The starting design is a 126-residue nanobody (VHH) set against a GYF domain-containing protein from Rhodobacterales.

Starting design: QVQLQESGGGLVQAGGSLRLSCAASGSISSFHYVGWYRQAPGKEREFVAGISRGGELQYADSVKGRFTISRDNAKNTVYLQMNSLKPEDTAVYYCAVMLRRSGSGGPSDGDLRIYWGQGTQVTVSS

Target: MEKVWHLAVAGEVSGPFSKAALGRKVTDGSLTRETHVWTPGQDGWIRAGEVDELARLFTVLPPPPPPPA

In silico complex, binder last:
């Protein structure tokens, strides 16, 4: 069974999500390095950018936004 | 502090059913998340089923259609109905709740605490 993750955002717990689902959330901006995540076996909630297993999700920078019109 | 006590485990033949209960010392309607997790020997603890704060139910793919999570707020109890049990369901089953610790600093999401029960053994013989 693949490892699954919970997110905590503004006092709300969501998930569980697969690592693939987390990758999609990084892409759409709903998961950032500062988002608290938890998976069974982890001691408490840790910022996603500090979880070694998730580190590769954050190594690709998004393209810059277009300039305002 | 939240105290959780699981019950209802045991030895059962493949294809059988068990109903696990998790009695909580705090009001379950106030928890940010409530879930069942399991751990087989030599394996990491894995998610089985959960109830979000808004009442949405989630299940691991391996148990969908066979297990049902529910809660009874009046009895302050969470249940896991396990049907069509298989030998691979053999594990210690733990309930867990997530809630913000009273008196902790600020509104940080890192202040959510995870509280675990002691676990109940489920053994499914072939």
């Amino acid at each position: 069974m693949e490892k699954v993750w919970h997110l905590a955002v503004a006092g709300e717990v969501s998930g569980p999500f697969s690592k693939a689902a987390l990758g999609r959330k990084v892409t759409d901006g709903s998961l950032t390095r500062e988002t608290h995540v938890w998976t069974p076996g982890q001691d408490g909630w840790i910022r996603a950018g500090e979880v070694d297993e998730l580190a590769r999700l954050f190594t690709v920078l998004p393209p810059p936004p277009p300039p305002p019109a | 502090q939240v105290q959780l006590q699981e019950s209802g485990g045991g030895l059962v033949q493949a294809g059988g059913s068990l109903r696990l209960s998790c009695a909580a010392s705090g009001s379950i309607s106030s928890f940010h998340y409530v879930g069942w997790y399991r751990q087989a020997p030599g394996k990491e603890r894995e998610f089985v089923a959960g109830i979000s704060r808004g009442g949405e139910l989630q299940y691991a793919d391996s148990v969908k259609g066979r297990f049902t999570i529910s809660r009874d707020n009046a009895k302050n109890t969470v249940y896991l109905q396990m049907n069509s049990l298989k030998p691979e369901d053999t594990a210690v089953y733990y309930c867990a709740v997530m809630l913000r610790r009273s008196g902790s600093g600020g509104p940080s999401d890192g202040d959510l605490r995870i509280y675990w029960g002691q676990g109940t053994q489920v053994t499914v013989s072939s």

Nothing here is measured in a lab: the structures are predicted, and each effect is judged from the computed interface. Residues are numbered sequentially along each chain, not by an antibody scheme.

The binder uses both loops and framework. In CDR3, M98 lies against target H6, V13, W38 and W45, with binder L112 on W45 and binder I114 on both tryptophans. Binder D109 hydrogen-bonds to the target's backbone at loop residues A10 and G11. Y33 of CDR1 rests on target H6 and V13, and Q58 of CDR2 on target P16. Framework residues Y37, F47 and W116 together cover target V4, H6, P16, W38 and P40.

## Candidate 1: M98Y/D109F/G110Y

The CDR3 substitutions M98Y/D109F/G110Y are predicted to weaken binding greatly relative to the starting design, our first reference. No reliable pose emerges, so the new contacts are unknown. Phenylalanine cannot make D109's side-chain hydrogen bonds to target A10 and G11, and three added rings may crowd the interface, but their effects cannot be separated.

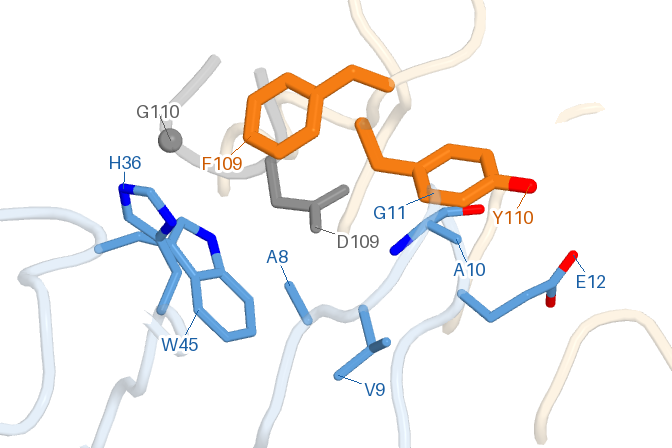
D109F/G110Y laid onto the earlier pose near target A8 to E12, H36 and W45, with old side chains gray, new ones orange and target residues blue. Each close-up shows one of several predicted models, with close polar atoms joined by dashes; only those that persist from model to model count as bonds in the text.

## Candidate 2: H32R/G54R/G106S

H32R/G54R/G106S, one substitution in each CDR, is computed to be favorable and becomes the reference. Binder H32 only grazes the target, whereas R32 hydrogen-bonds to the backbone of target G11. Binder R54 just reaches target E12, and S106 makes no lasting contact.

Elsewhere, binder Y33 gains a hydrogen bond to the target's G15 backbone and binder R53 a salt bridge to E12, while binder E44 loses its bridge to target K3. Positive charge plausibly suits the area around E12, though no single substitution can be credited.

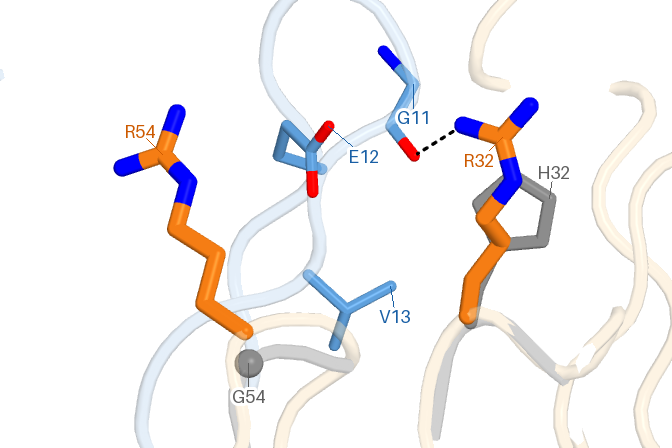
H32R/G54R beside target G11, E12 and V13.

## Candidate 3: Y33L/S52T/I114P

Y33L/S52T/I114P is computed to be strongly unfavorable. Binder L33 still meets target H6 and V13 but has no hydroxyl for G15. In CDR3, P114 keeps target W38 and trades W45 for D43, while binder M98 loses target H6 and V13, perhaps because proline distorts the loop. In CDR2, T52 skims target V13 just as serine does.

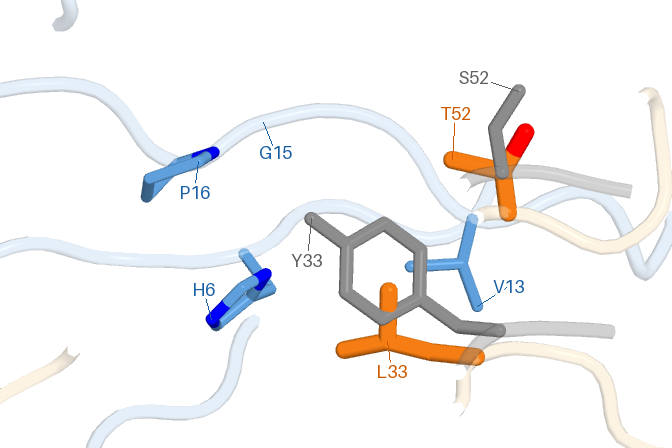
Y33L/S52T with target H6, V13, G15 and P16.

## Candidate 4: R32K/R53P/R100G

Replacing three loop arginines through R32K/R53P/R100G is predicted to weaken binding sharply. Binder K32 and P53 settle on target V13, giving up the hydrogen bond to G11 and the salt bridge to E12, respectively. Position 100 loses its faint touch on target G11, and binder Y33 its bond to G15. The new nonpolar contacts apparently do not repay these losses.

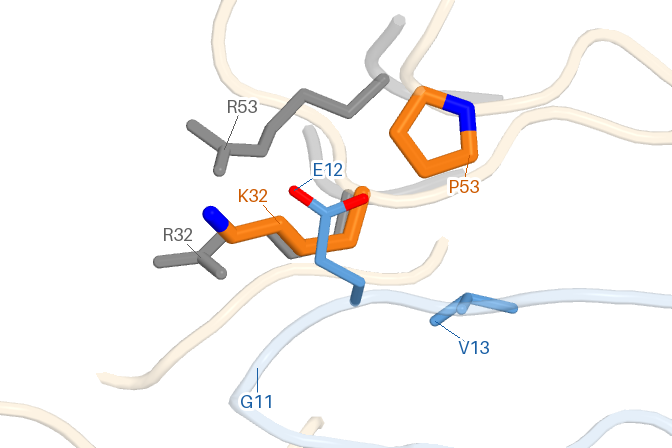
R32K/R53P near target G11, E12 and V13.

## Candidate 5: Y33S

Y33S alone, in CDR1, is computed to be highly unfavorable. The variant cannot be placed on the target with confidence. Serine retains a hydroxyl, but is probably too short to cover target H6 and V13 and reach the G15 backbone as tyrosine does.

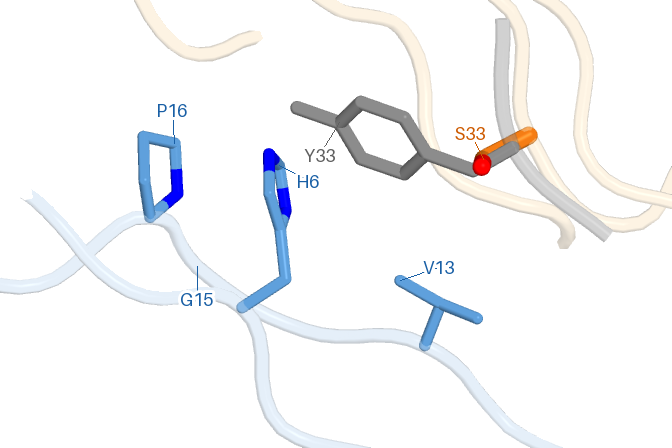
Y33S laid onto the earlier pose, with target H6, V13, G15 and P16.

## Candidate 6: Q58Y

In CDR2, Q58Y is predicted to strengthen binding, and it is carried forward. Where glutamine rests on target P16, tyrosine spreads over S14, G15 and F17. Binder R32 and Y33 also close in on target G11 and G15, and binder R54 forms a salt bridge with E12. In this background, the benefit may come from the broad ring, the adjustments around it, or both.

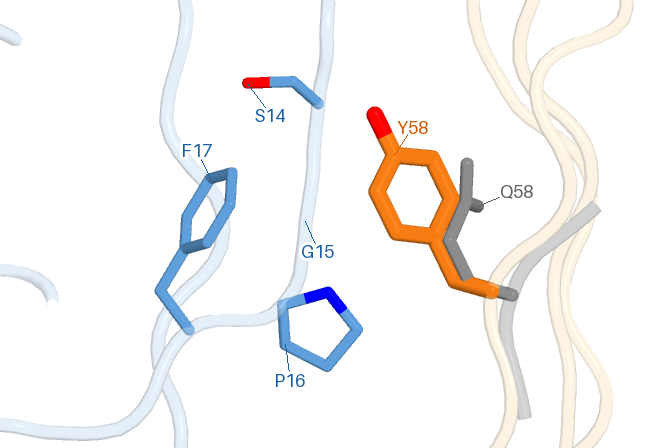
Q58Y against target S14, G15, P16 and F17.

## Candidate 7: Y33L

Y33L, now by itself, is predicted to weaken binding greatly. Leucine preserves the contacts with target H6 and V13 but neither touches G15 nor bonds to its backbone. Hydrophobic contact alone therefore seems insufficient here, and tyrosine's length and hydroxyl probably matter.

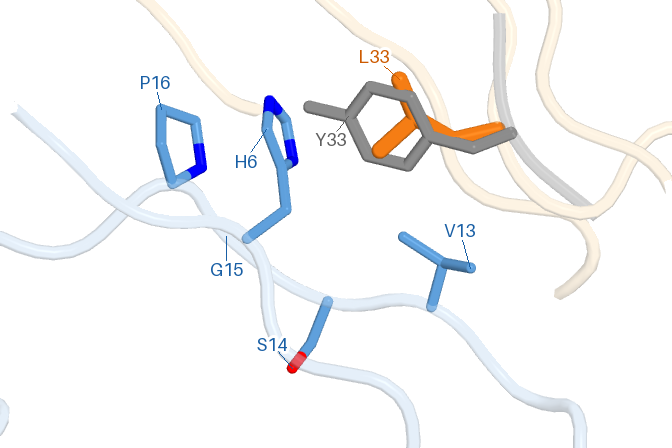
Y33L with target H6 and V13 to P16.

## Candidate 8: V34I

V34I, in CDR1, leaves predicted binding essentially unchanged, and the reference stays. Neither side chain has a stable contact with the target. Binder R32 loses its packing on target G11 and a salt bridge to E12, and binder Y33 its packing on G15, at no evident cost.

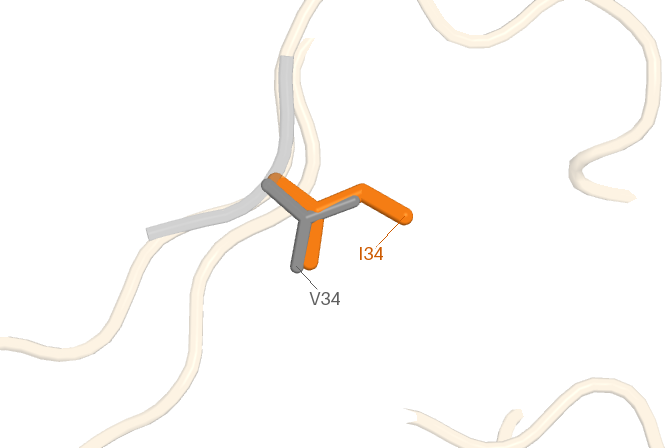
V34I, with no target residue near enough to draw.

## Candidate 9: V34I/S52P/R100F

V34I/S52P/R100F is computed to be favorable, and all three substitutions enter the reference. In CDR3, R100 only brushes target A10 and G11, whereas F100 lies against G11 and binder R32 gives up its packing there. Glycine has no side chain, so it leaves the backbone open to a flat ring.

Binder P52 still only skims target V13, though proline may stiffen CDR2, and I34 stays off the target. Since V34I alone is neutral, the gain probably involves S52P, R100F or both.

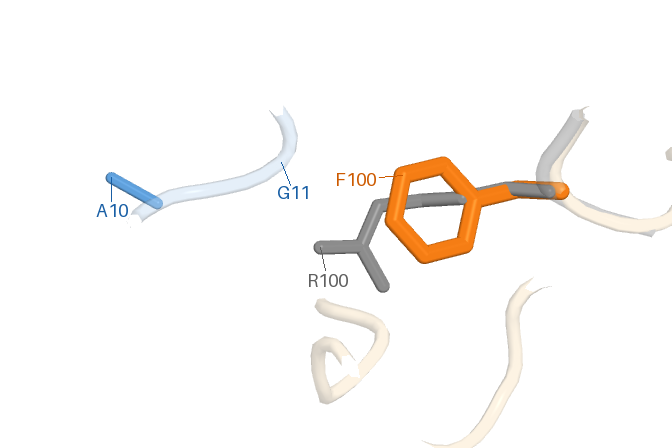
R100F beside target A10 and G11.

## Candidate 10: L112Y

The CDR3 substitution L112Y is predicted to weaken binding. Leucine contacts only target W45. Tyrosine keeps that contact, adds target A8, G11 and V13, and hydrogen-bonds to the G11 backbone. The contacts do not explain the result, a reminder that touching more of the target need not help.

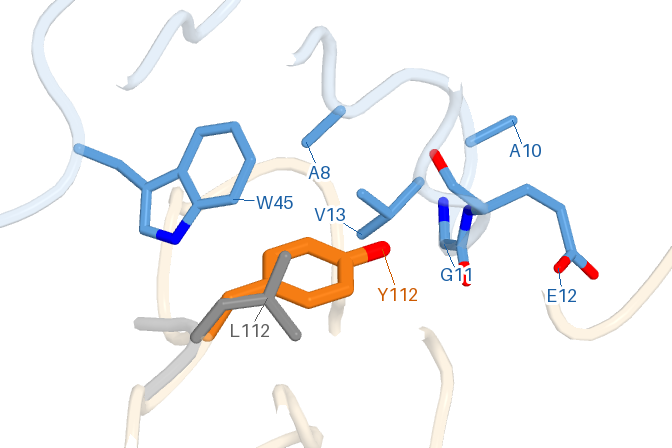
L112Y among target A8, G11, V13 and W45.

## Candidate 11: L112R

At the same position, L112R is computed to be strongly unfavorable. Arginine leaves target W45 and only grazes G44. Binder M98 loses target V13, and binder D109 loses A8 and V9, although binder F100 and R32 pick up contacts. A long, charged side chain seems a poor replacement for leucine on the tryptophan, and its effect spreads through CDR3.

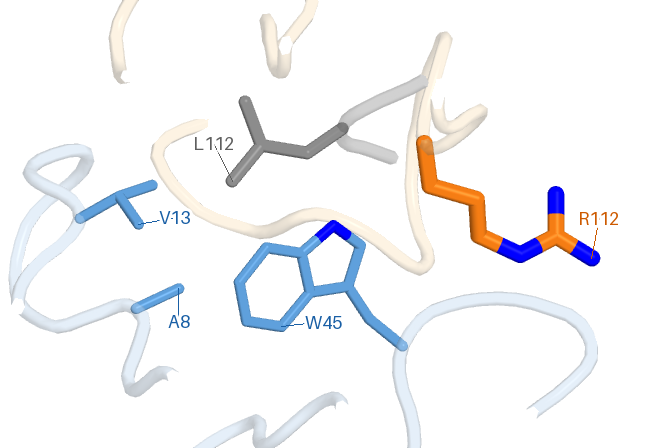
L112R with target A8, V13 and W45.

## Candidate 12: R32S/R53M/I114L

Together, R32S/R53M/I114L are predicted to weaken binding substantially. Binder S32 retains the hydrogen bond to target G11. Uncharged M53 cannot form the salt bridge to target E12, and binder L114 holds W38 but loses W45. As in candidate 4, a large decline accompanies the removal of R53, which is suggestive, but neither candidate isolates it.

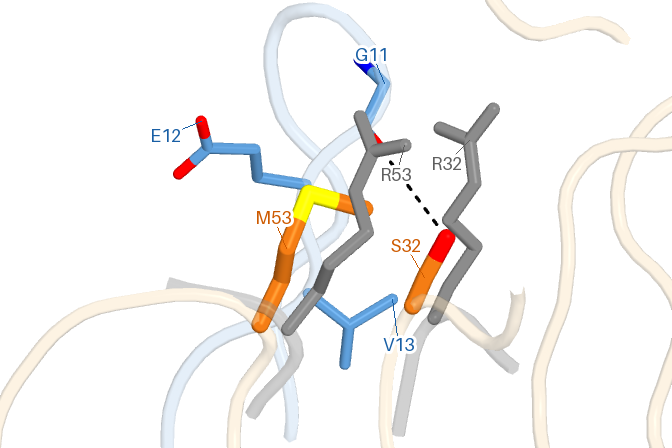
R32S/R53M near target G11, E12 and V13.

## Candidate 13: Y33H/Y58F/D109N

Y33H/Y58F/D109N is computed to be highly unfavorable. Binder H33 and F58 keep some ring contacts, but both lose the hydrogen bonds that the reference's tyrosines make to the target's G15 backbone. Binder N109 keeps aspartate's packing and bonds to target A8 and G11 instead of A10 and G11. The single substitutions at 33 make Y33H a likely contributor, though its share is unknown.

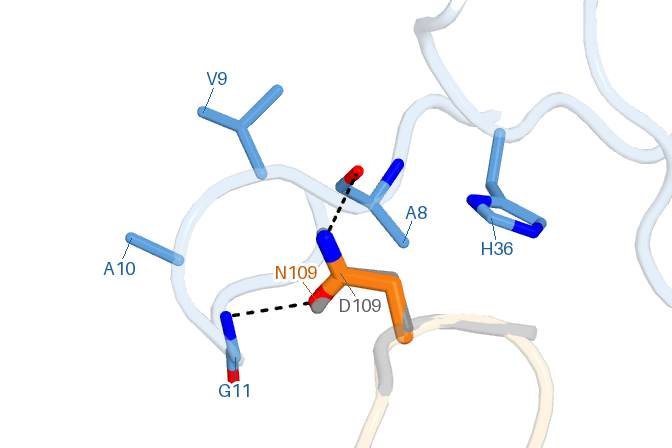
D109N with target A8 to G11 and H36.

## Candidate 14: L112T

L112T is predicted to weaken binding sharply. Threonine, shorter and more polar than leucine, loses target W45 and finds no stable contact in its place. Taken with the tyrosine and arginine results, this suggests that position 112 needs both leucine's size and its nonpolar character.

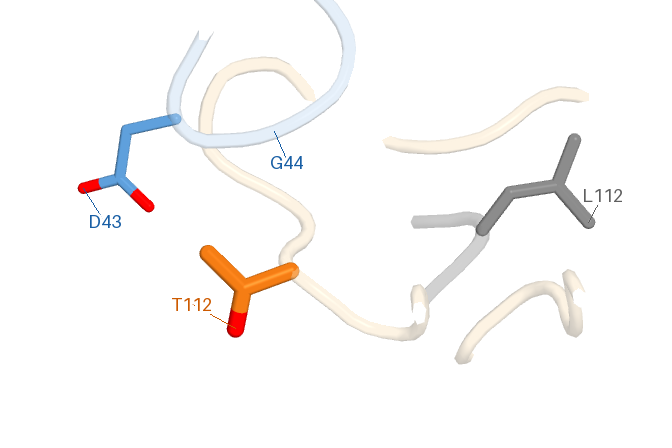
L112T, with the old binder laid onto the new pose, near target D43 and G44.

## Candidate 15: R54S

R54S, in CDR2, is computed to be about neutral and is not kept. Serine gives up arginine's packing and salt bridge with target E12, and binder I114 loses target W45. Binder R53 still pairs with E12, which may make a second arginine redundant.

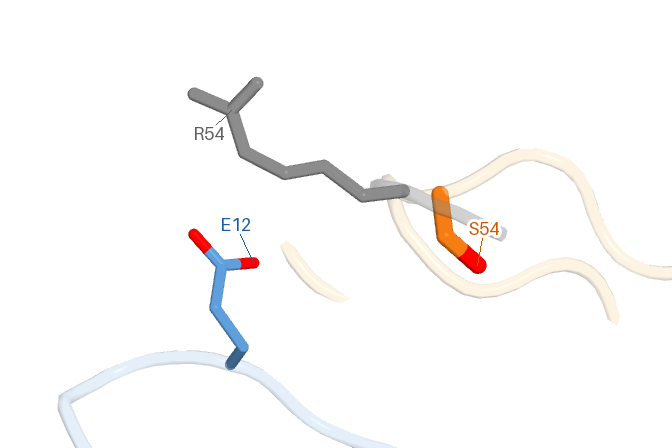
R54S beside target E12.

## Candidate 16: Y58Q

The reversion Y58Q makes little difference to predicted binding, so the reference keeps tyrosine. Glutamine only brushes target G15 and P16, whereas tyrosine covers S14 through F17 and bonds to the G15 backbone. The contacts do not account for this tolerance. The advantage seen in candidate 6 may depend on the background, which now includes V34I/S52P/R100F.

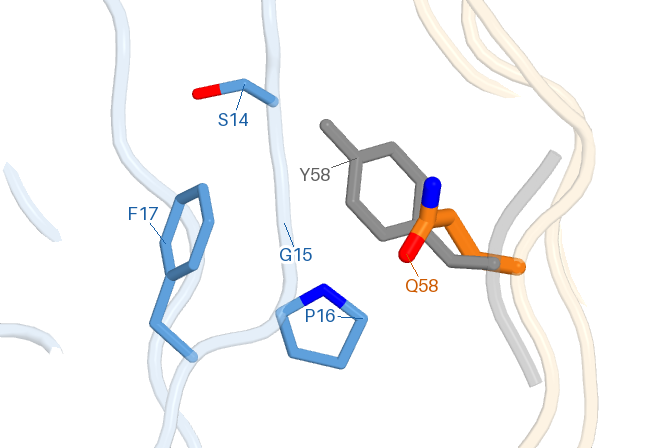
Y58Q against target S14, G15, P16 and F17.

## Candidate 17: Y33S

Tried on the current reference, Y33S is again predicted to weaken binding greatly. This time there is a pose to read: serine touches target V13 but loses H6 and the hydrogen bond to G15. The preference for tyrosine at 33 thus holds across backgrounds.

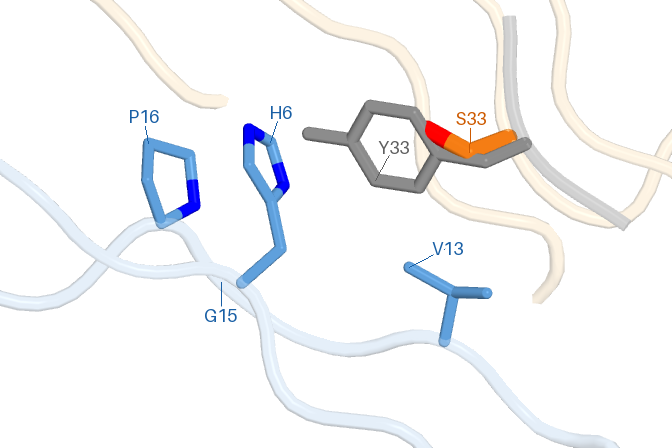
Y33S with target H6, V13, G15 and P16.

## Candidate 18: R32Y/P52S/Y58N

R32Y/P52S/Y58N is computed to be unfavorable. Binder Y32 lies on target G11 without arginine's hydrogen bond, and binder F100 loses its own contact there, so the two rings may compete. Binder N58 keeps the bond to target G15 but not the surrounding packing, and S52 skims V13 as proline does. Any of the three could contribute.

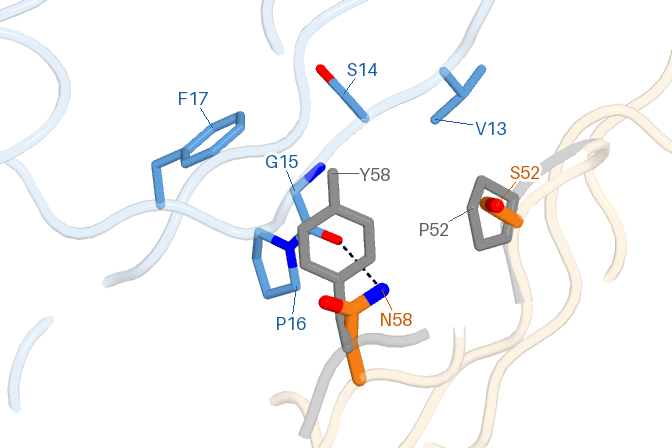
P52S/Y58N along target V13 to F17.

## What the predictions favor

The best design is candidate 9, which carries H32R/V34I/S52P/G54R/Q58Y/R100F/G106S. Its interface is confidently modelled, and it is predicted to bind much more strongly than the starting design.

Final design: QVQLQESGGGLVQAGGSLRLSCAASGSISSFRYIGWYRQAPGKEREFVAGIPRRGELYYADSVKGRFTISRDNAKNTVYLQMNSLKPEDTAVYYCAVMLFRSGSGSPSDGDLRIYWGQGTQVTVSS

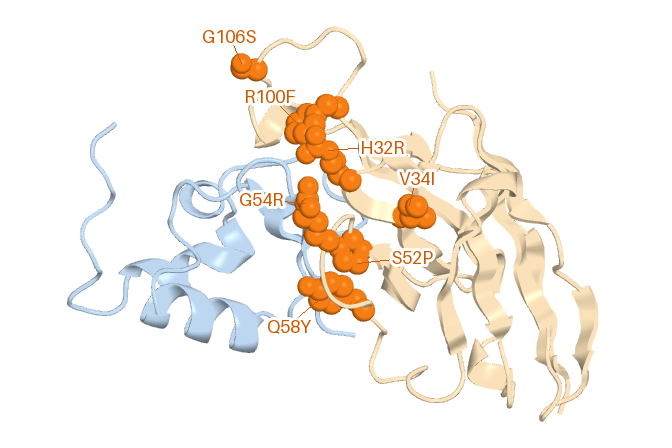
The whole final complex, with the target pale blue, the binder pale orange and side chains that differ from the start as orange spheres.

The predictions most clearly favor two binder residues present from the start. Position 33 needs tyrosine, with its ring on target H6 and V13 and a hydrogen bond to the G15 backbone. Position 112 does best with leucine against target W45. Around them, binder Y37, F47, M98, I114 and W116 supply aromatic and nonpolar cover for target H6, P16, W38 and W45, although none is tested alone.

Along target A10 to E12, the favored design offers hydrogen bonds from binder R32 and D109, a positive charge from R53 and a ring from F100, but the evidence for these comes only from combined substitutions. Binder positions 34 and 54 tolerate the changes tried, and tyrosine at 58 helps in one background while being dispensable in another.

The predictions argue against shortening binder Y33, or replacing L112 with a polar, charged or aromatic residue. More tentatively, they discourage removing the charge at 53 or loading CDR3 with several new rings at once.